The target is the PCI domain of eukaryotic translation initiation factor 3 subunit M from Chaetomium globosum. Its site is a mostly helical surface, with an acidic patch beside a stretch of small polar and nonpolar residues. A 79-residue minibinder meets it mainly through its first helix.

Target sequence: DDEDSYRYLIKAIATFGREDQDEITSEEAQKLSLKAVRLAISHPARFDFQDLRILPSVQALGDSHPVYSQLLDIFIEQDLEDYNDFKDEHEGWVEKEKLDNEKLQRKMRLLTFASLAASTPNREIPYANIAKALQIPSEEVEMWTIDVVRAKLVEGRLSQQQKVFLVHRTTY

Starting binder sequence: NELERQLEVELKYAKLRRKKAQRNAKFAMDYVRGEAAEEGGEEAEAEAERQIKEILQVVQNAYDEVEEYERLLAIARAQ

Here is the predicted structure of the unmutated complex.
Amino acid sequence: DDEDSYRYLIKAIATFGREDQDEITSEEAQKLSLKAVRLAISHPARFDFQDLRILPSVQALGDSHPVYSQLLDIFIEQDLEDYNDFKDEHEGWVEKEKLDNEKLQRKMRLLTFASLAASTPNREIPYANIAKALQIPSEEVEMWTIDVVRAKLVEGRLSQQQKVFLVHRTTY
Amino acid sequence: NELERQLEVELKYAKLRRKKAQRNAKFAMDYVRGEAAEEGGEEAEAEAERQIKEILQVVQNAYDEVEEYERLLAIARAQ
Repeated sequence: DDEDSYRYLIKAIATFGREDQDEITSEEAQKLSLKAVRLAISHPARFDFQDLRILPSVQALGDSHPVYSQLLDIFIEQDLEDYNDFKDEHEGWVEKEKLDNEKLQRKMRLLTFASLAASTPNREIPYANIAKALQIPSEEVEMWTIDVVRAKLVEGRLSQQQKVFLVHRTTY
Repeated sequence: NELERQLEVELKYAKLRRKKAQRNAKFAMDYVRGEAAEEGGEEAEAEAERQIKEILQVVQNAYDEVEEYERLLAIARAQ
């Protein structure tokens, strides 16, 4: 089971450096940390990365694998525009590393929606703002909104008459 | 030394949160200003100003968070 394997992997990474701090930067720690990063960002239902970002071996990737570290930071605290900038800065890298751009872009759209919802003071997000932030056609706004609600990143409802999403609650 | 490393990581993420807050605020303010311009009138502009102040407070909170981590990091480095 991919979820059980991921949880085991996180537990294994957490053991590096408990007795010997040099283990944090070991080749084995780097391999497992990179595997965990790849699995976490690619998983269609994983949106919280706190268990990963607190691991010293994952943090150490900033020195040894800066592009992977940059990508992880994007999923932790940035948005779709930053992911697009990353792809422009590192042209061809996502494909070279055999990561699935469609999966990563989809997740970044969902996270970007959630971030926009959390920062909207009057709790109404116009369809036009959703389309612009997610970089999608206007006719896709309702489908993406349903997906964000199904992912449990936000709670709310669509108003087709007003062309807004009414935010009831945000989780992320 | 360990505290210093933890604060450096948290400062990094606070700066990323600040950048995201600025971008989200731009989206929100552009919308609020556009609605006020379309509706027109003194009441519409006053409401837009109130909403913009709330949006900018969120951005200010993100700046304050960065400053706090910078302060804590400076203290940790002095030890």

All structures and binding effects described here are computed, and none is measured. Each variant is compared with the template, the best design up to that point, which is initially the starting binder.

The first variant has arginine in place of binder Leu16, which rests against target Asp73, Glu77 and Gln78. Its predicted grip is greatly loosened, and it has no reliable placement on the target. Nearby acids might seem to invite arginine, but this position may not accommodate so long and polar a side chain.

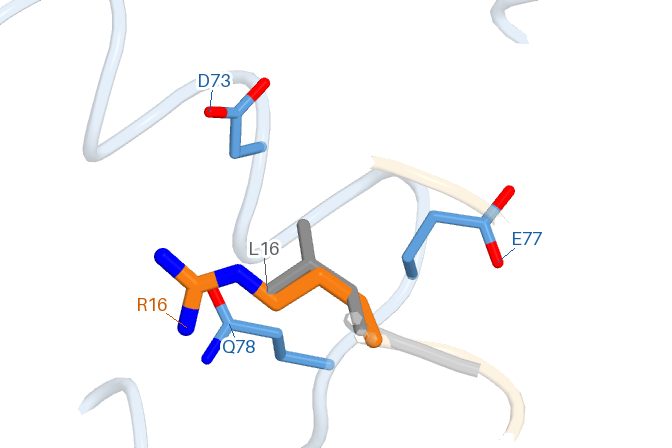
Arginine (orange) in place of Leu16 (gray), with target Asp73, Glu77 and Gln78 (blue). Each close-up shows one of several predicted models, with close polar atoms joined by dashes; the description keeps to bonds found in a majority of the models.

Methionine in place of Lys20 is paired with serine in place of Asn24. The lysine lies against target Glu77 and Gln78, bonding to both the backbone and carboxylate of Glu77, while the asparagine hydrogen-bonds to target Ser115 and Ser119. For predicted binding, the pair is highly detrimental. No dependable complex emerges, possibly because polar contacts are lost, though either swap could be responsible.

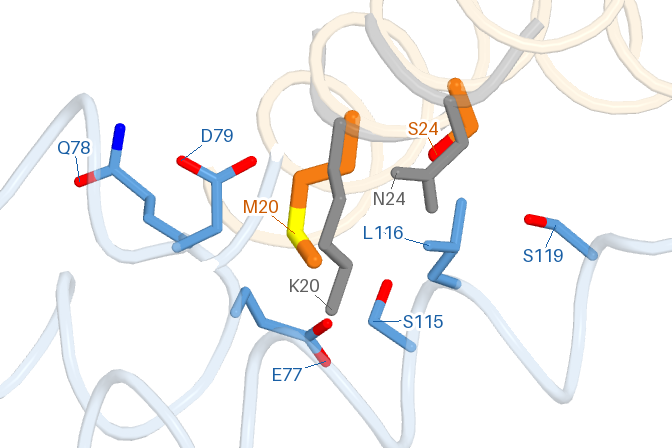
Methionine and serine in place of Lys20 and Asn24, overlaid on the template's pose near target Glu77, Gln78, Ser115 and Ser119.

Alanine in place of Lys20 alone, removing the side chain that reaches target Glu77 and Gln78, greatly weakens modelled binding. The binder's position is uncertain, suggesting that lysine's long chain, its amine or both help to anchor the helix.

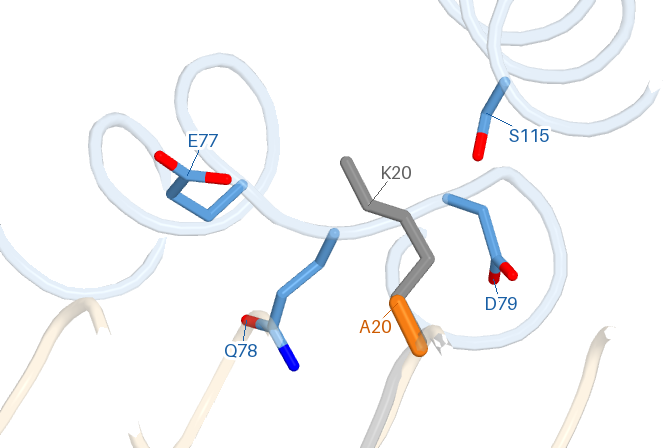
Alanine in place of Lys20, overlaid on the template's pose near target Glu77, Gln78 and Asp79.

The binder is altered by leucine in place of Lys12, which forms a salt bridge with target Asp73, and tyrosine in place of Phe27, which contacts target Lys132 and Ala133. Its computed grip is loosened. Leu12 only grazes Asp73, while Tyr27 keeps Lys132 and trades Ala133 for a backbone hydrogen bond with target Asn129. The lost charge pair is a plausible cause, but the swaps are not separated.

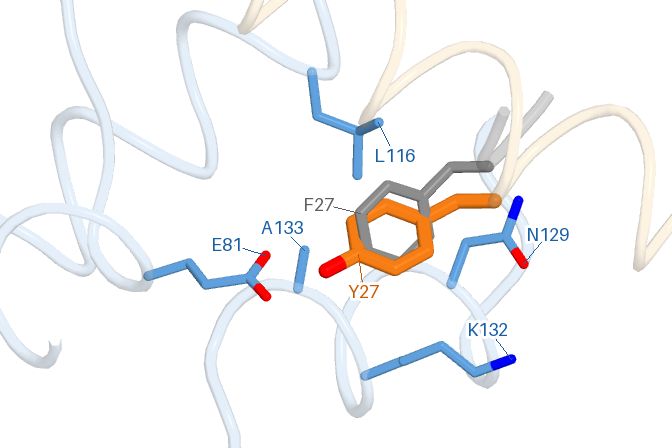
Tyrosine in place of Phe27, with target Asn129, Lys132 and Ala133.

Glutamine in place of Val9 accompanies arginine in place of Tyr13. The valine touches target Gln59, and the tyrosine sits among target Arg53, Asp73, Ile76 and Glu77, hydrogen-bonding to Asp73. The combination is predicted to be highly detrimental. Gln9 still touches Gln59, but Arg13 brings positive charge close to Arg53, and the salt bridges of binder Glu10 and Lys20 disappear. Repulsion and lost ring packing may both contribute, although an effect of Gln9 cannot be excluded.

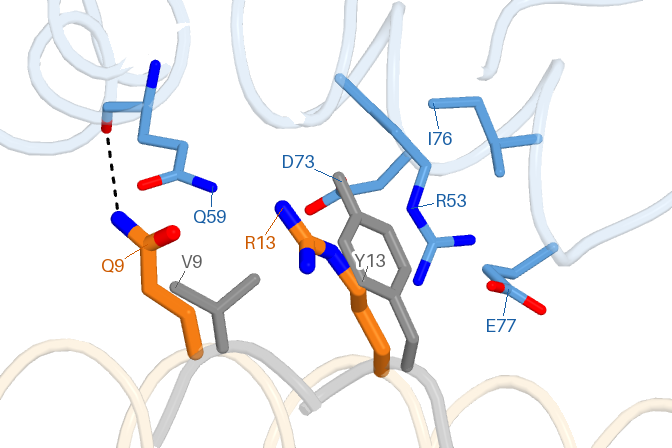
Glutamine and arginine in place of Val9 and Tyr13, with target Arg53, Gln59, Asp73 and Ile76.

Glutamine in place of Glu10, the salt-bridge partner of target Arg53, weakens predicted binding. Gln10 hardly reaches Arg53, and binder Tyr13 loses its packing against target Asp73. Because glutamine is about the size of glutamate, the negative charge appears to be what matters.

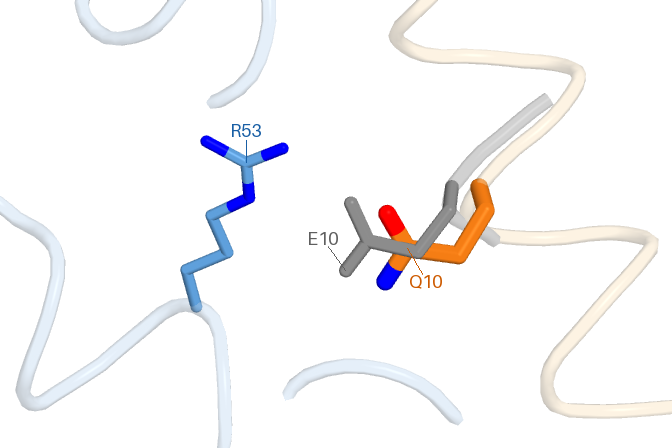
Glutamine in place of Glu10, with target Arg53.

Tyrosine in place of Lys12 and asparagine in place of Leu16 alter two neighbors of target Asp73, the leucine also touching Glu77 and Gln78. The modelled grip is far looser, with no trustworthy bound arrangement. Losing a salt bridge and nonpolar packing together could explain this.

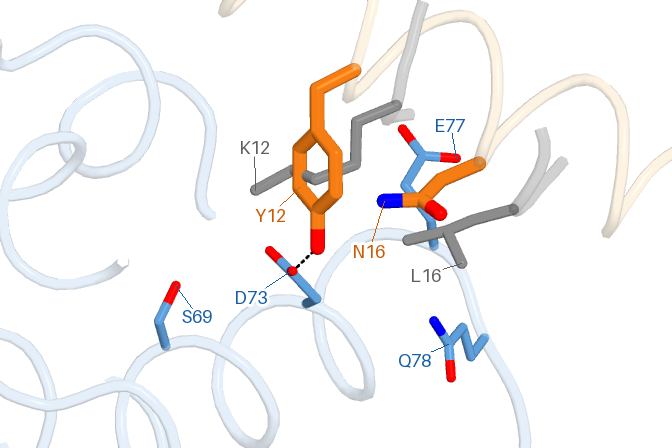
Tyrosine and asparagine in place of Lys12 and Leu16, with target Asp73, Glu77 and Gln78.

Another variant combines arginine in place of Tyr13 with asparagine in place of Leu16, replacing two residues that lie against target Asp73 and Glu77. For computed binding, this is highly detrimental, and the binder cannot be placed reliably. Both Arg13 variants thus fare badly, which is consistent with a need for the ring, though neither isolates it.

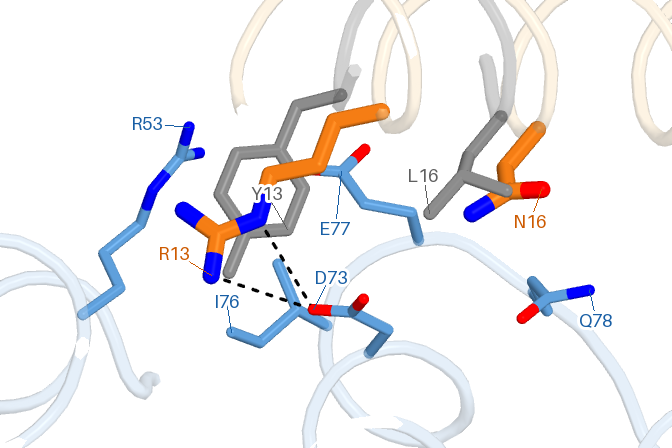
Arginine and asparagine in place of Tyr13 and Leu16, with target Arg53, Asp73, Ile76 and Glu77.

Glycine in place of Glu10, removing the side chain that pairs with target Arg53, weakens predicted binding. Gly10 makes no lasting target contact. Glycine can destabilize a helix, but the loss it shares with glutamine is the salt bridge, the likelier cause.

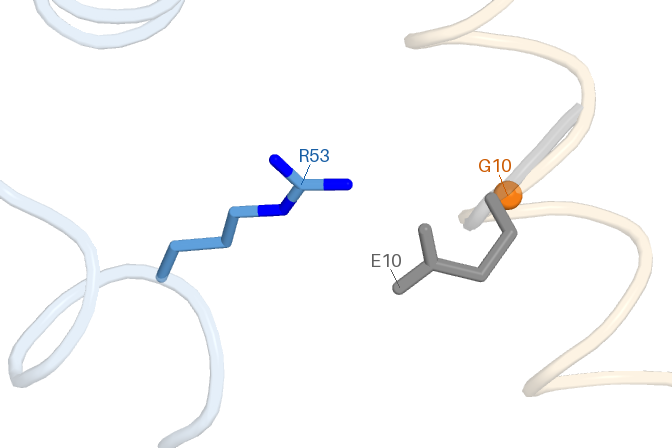
Glycine in place of Glu10, with target Arg53.

The binder next receives glutamine in place of Ala28, which has no persistent target contact, and leucine in place of Ile55, which touches target Pro121 from the second helix. Its predicted grip is tightened, and both swaps enter the template. Gln28 lies against target Leu116 and Thr120 and hydrogen-bonds to Thr120 and the Ser119 backbone, while Leu55 keeps Pro121. The added contacts offer a likely reason, but the gain belongs to the pair.

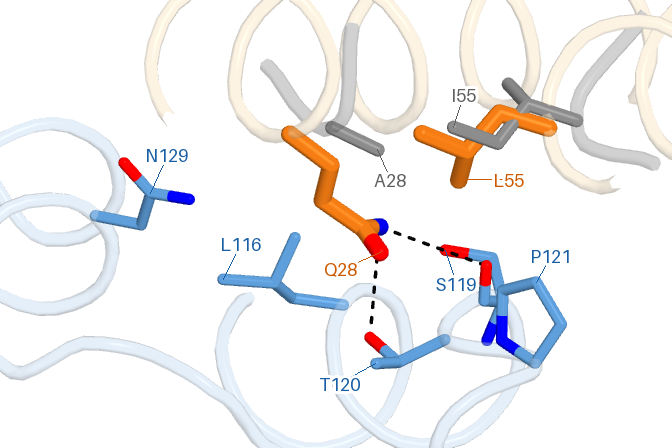
Glutamine and leucine in place of Ala28 and Ile55, with target Leu116, Ser119, Thr120 and Pro121.

Alanine in place of Leu16 shortens a residue that now touches target Glu77 and Gln78. For modelled binding, the swap is about neutral, and the template keeps leucine. Ala16 still meets Glu77, and binder Lys20 gains contact with target Asp79. The earlier arginine result therefore probably reflects what arginine introduces more than the loss of leucine's bulk.

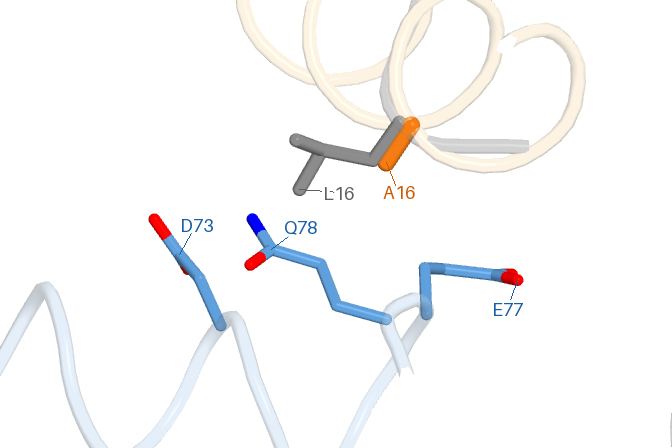
Alanine in place of Leu16, with target Asp73, Glu77 and Gln78.

Aspartate in place of Gln28, which engages target Leu116, Ser119 and Thr120, weakens computed binding. Asp28 hydrogen-bonds to Ser119 and touches target Pro121 but gives up Leu116 and Thr120. The longer, neutral amide seems better suited to this uncharged patch.

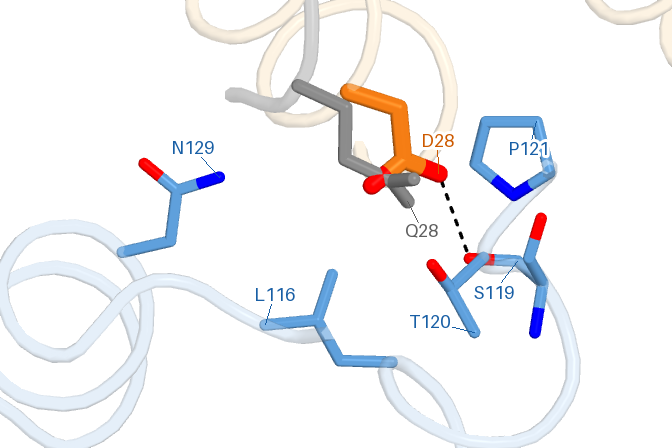
Aspartate in place of Gln28, with target Leu116, Ser119, Thr120 and Pro121.

The binder is altered by arginine in place of both Leu16, which touches target Glu77 and Gln78, and Asn24, which bonds to target Ser115 and Ser119 and touches Leu116. Its predicted grip is greatly loosened, leaving no credible docking. Arg16 could account for this, having had the same effect alone.

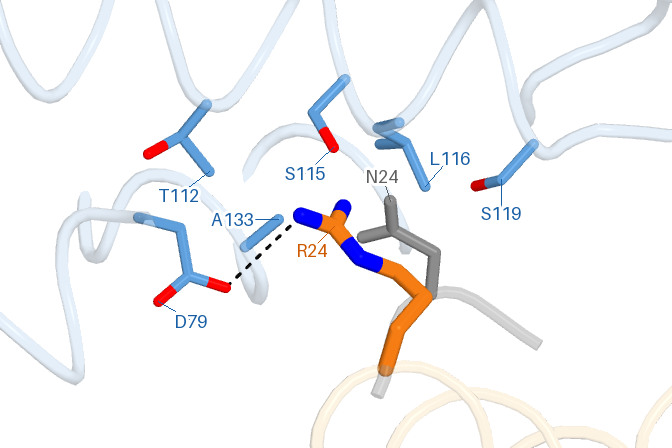
Arginine in place of Asn24 in the double variant, with target Thr112, Ser115, Leu116 and Ser119.

Arginine in place of Asn24 alone changes the same neighbor of target Ser115, Leu116 and Ser119. For predicted binding, it is beneficial, and it joins the template. Arg24 keeps the serine hydrogen bonds, adds one to the backbone of target Thr112, and lies along Ser115 and Leu116. Binder Phe27 and Tyr31 gain contact with target Asn129, although Lys20 loses its salt bridge to target Glu77. Greater reach and packing may explain the gain, which also points to Arg16 as the liability in the preceding pair.

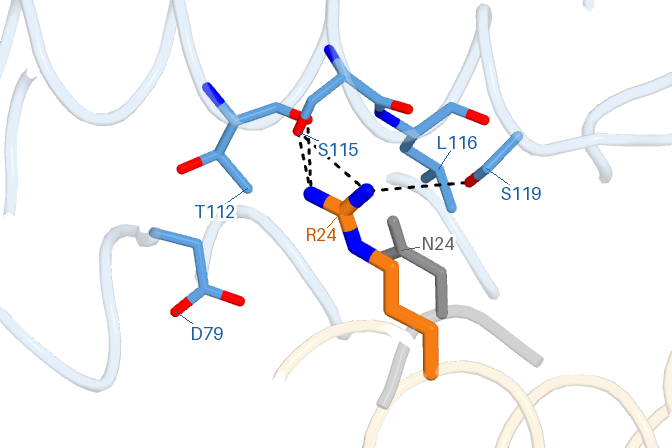
Arginine in place of Asn24, with target Thr112, Ser115, Leu116 and Ser119.

Histidine in place of Lys19, which pairs with target Asp82, comes with arginine in place of Phe27, which rests on target Asn129 and Lys132. Together they greatly weaken modelled binding. His19 hydrogen-bonds to Asp82, Arg27 forms a salt bridge with target Glu81, and binder Arg24 loses its bond to target Thr112. The new charge pair may not repay the loss of the ring and the old salt bridge, but each swap's share is unknown.

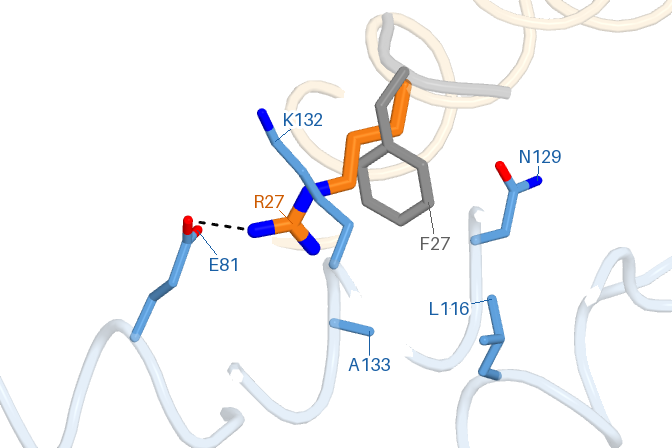
Arginine in place of Phe27, with target Glu81, Asn129 and Lys132.

Leucine in place of Arg24 replaces a side chain that hydrogen-bonds to target Thr112, Ser115 and Ser119. The computed grip is tightened, and this variant becomes the template. Leu24 makes none of those bonds but stays against target Ser115 and Leu116, while binder Lys20 now bonds to Ser115 and regains packing on target Glu77. Nonpolar packing, which arginine's stem also offers, seems to matter more here than hydrogen bonding.

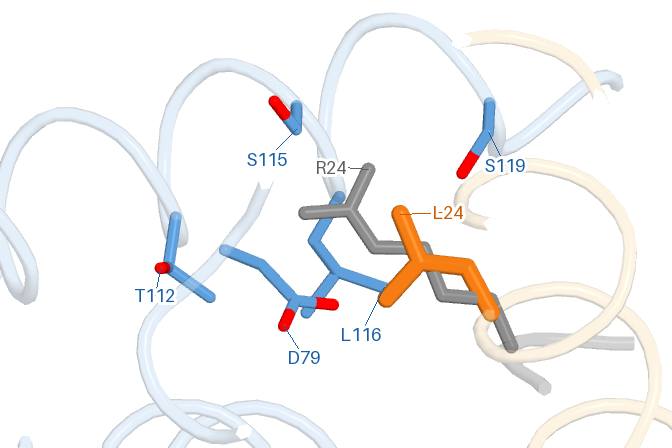
Leucine in place of Arg24, with target Thr112, Ser115, Leu116 and Ser119.

Glutamate in place of Arg5, which hydrogen-bonds to target Gln59, leaves predicted binding about as it is and is not retained. Glu5 has no stable target contact, so this bond at the edge of the interface probably contributes little.

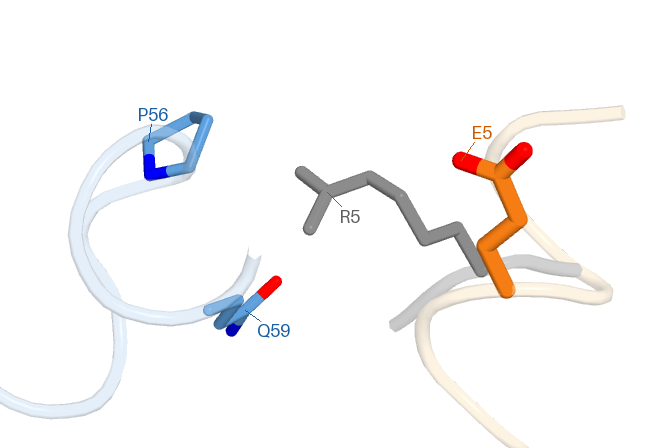
Glutamate in place of Arg5, with target Pro56 and Gln59.

The binder is altered by glutamine in place of Lys19, the salt-bridge partner of target Asp82. Its expected grip stays much as it was, and the template keeps lysine. Gln19 only brushes target Gln78 and Asp82, so the bridge appears dispensable. This casts suspicion on Arg27 in the earlier pair, although histidine is untested alone.

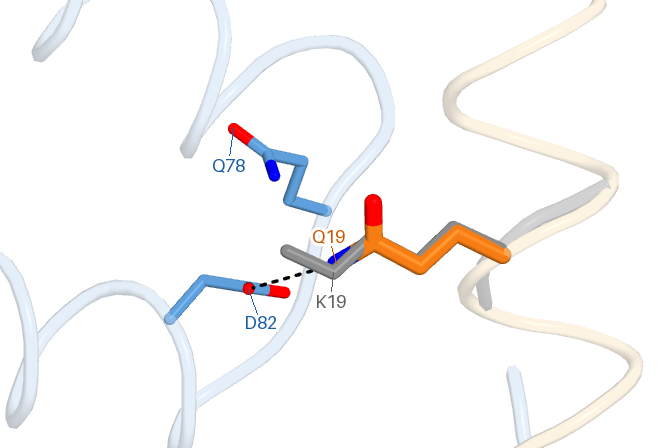
Glutamine in place of Lys19, with target Gln78 and Asp82.

The best design carries leucine in place of Asn24, glutamine in place of Ala28 and leucine in place of Ile55. It is predicted to bind far better than the starting binder, with a confidently modelled interface.

Final binder sequence: NELERQLEVELKYAKLRRKKAQRLAKFQMDYVRGEAAEEGGEEAEAEAERQIKELLQVVQNAYDEVEEYERLLAIARAQ

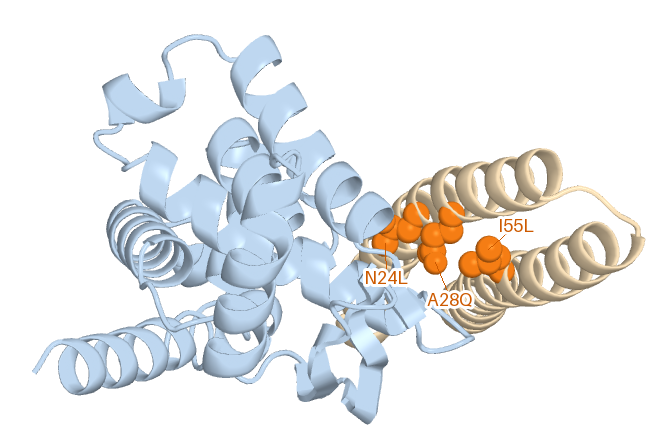
The final complex, with the target pale blue, the binder pale orange and the side chains that differ from the start as orange spheres.

The predictions favor a helix that meets the target's charged region with a glutamate at binder position 10 for target Arg53 and a lysine at 20 reaching the target's Glu77 backbone and Ser115. Binder Lys12, Arg17 and Arg23 also pair with target acids, though none is tested alone. Farther along, the preferred binder has nonpolar leucine at 24 against target Ser115 and Leu116, and neutral glutamine at 28 bonding to target Ser119 and Thr120, accompanied by leucine at 55 on target Pro121. The binder's aromatic Tyr13 and Phe27 appear worth keeping, on the evidence of paired swaps only.

Binder positions 5 and 19 tolerate the single swaps tried, and 16 accepts leucine or alanine. The predictions disfavor arginine at 16 and probably at 13 and 27, removal of the charge at 10, truncation of Lys20, and aspartate at 28.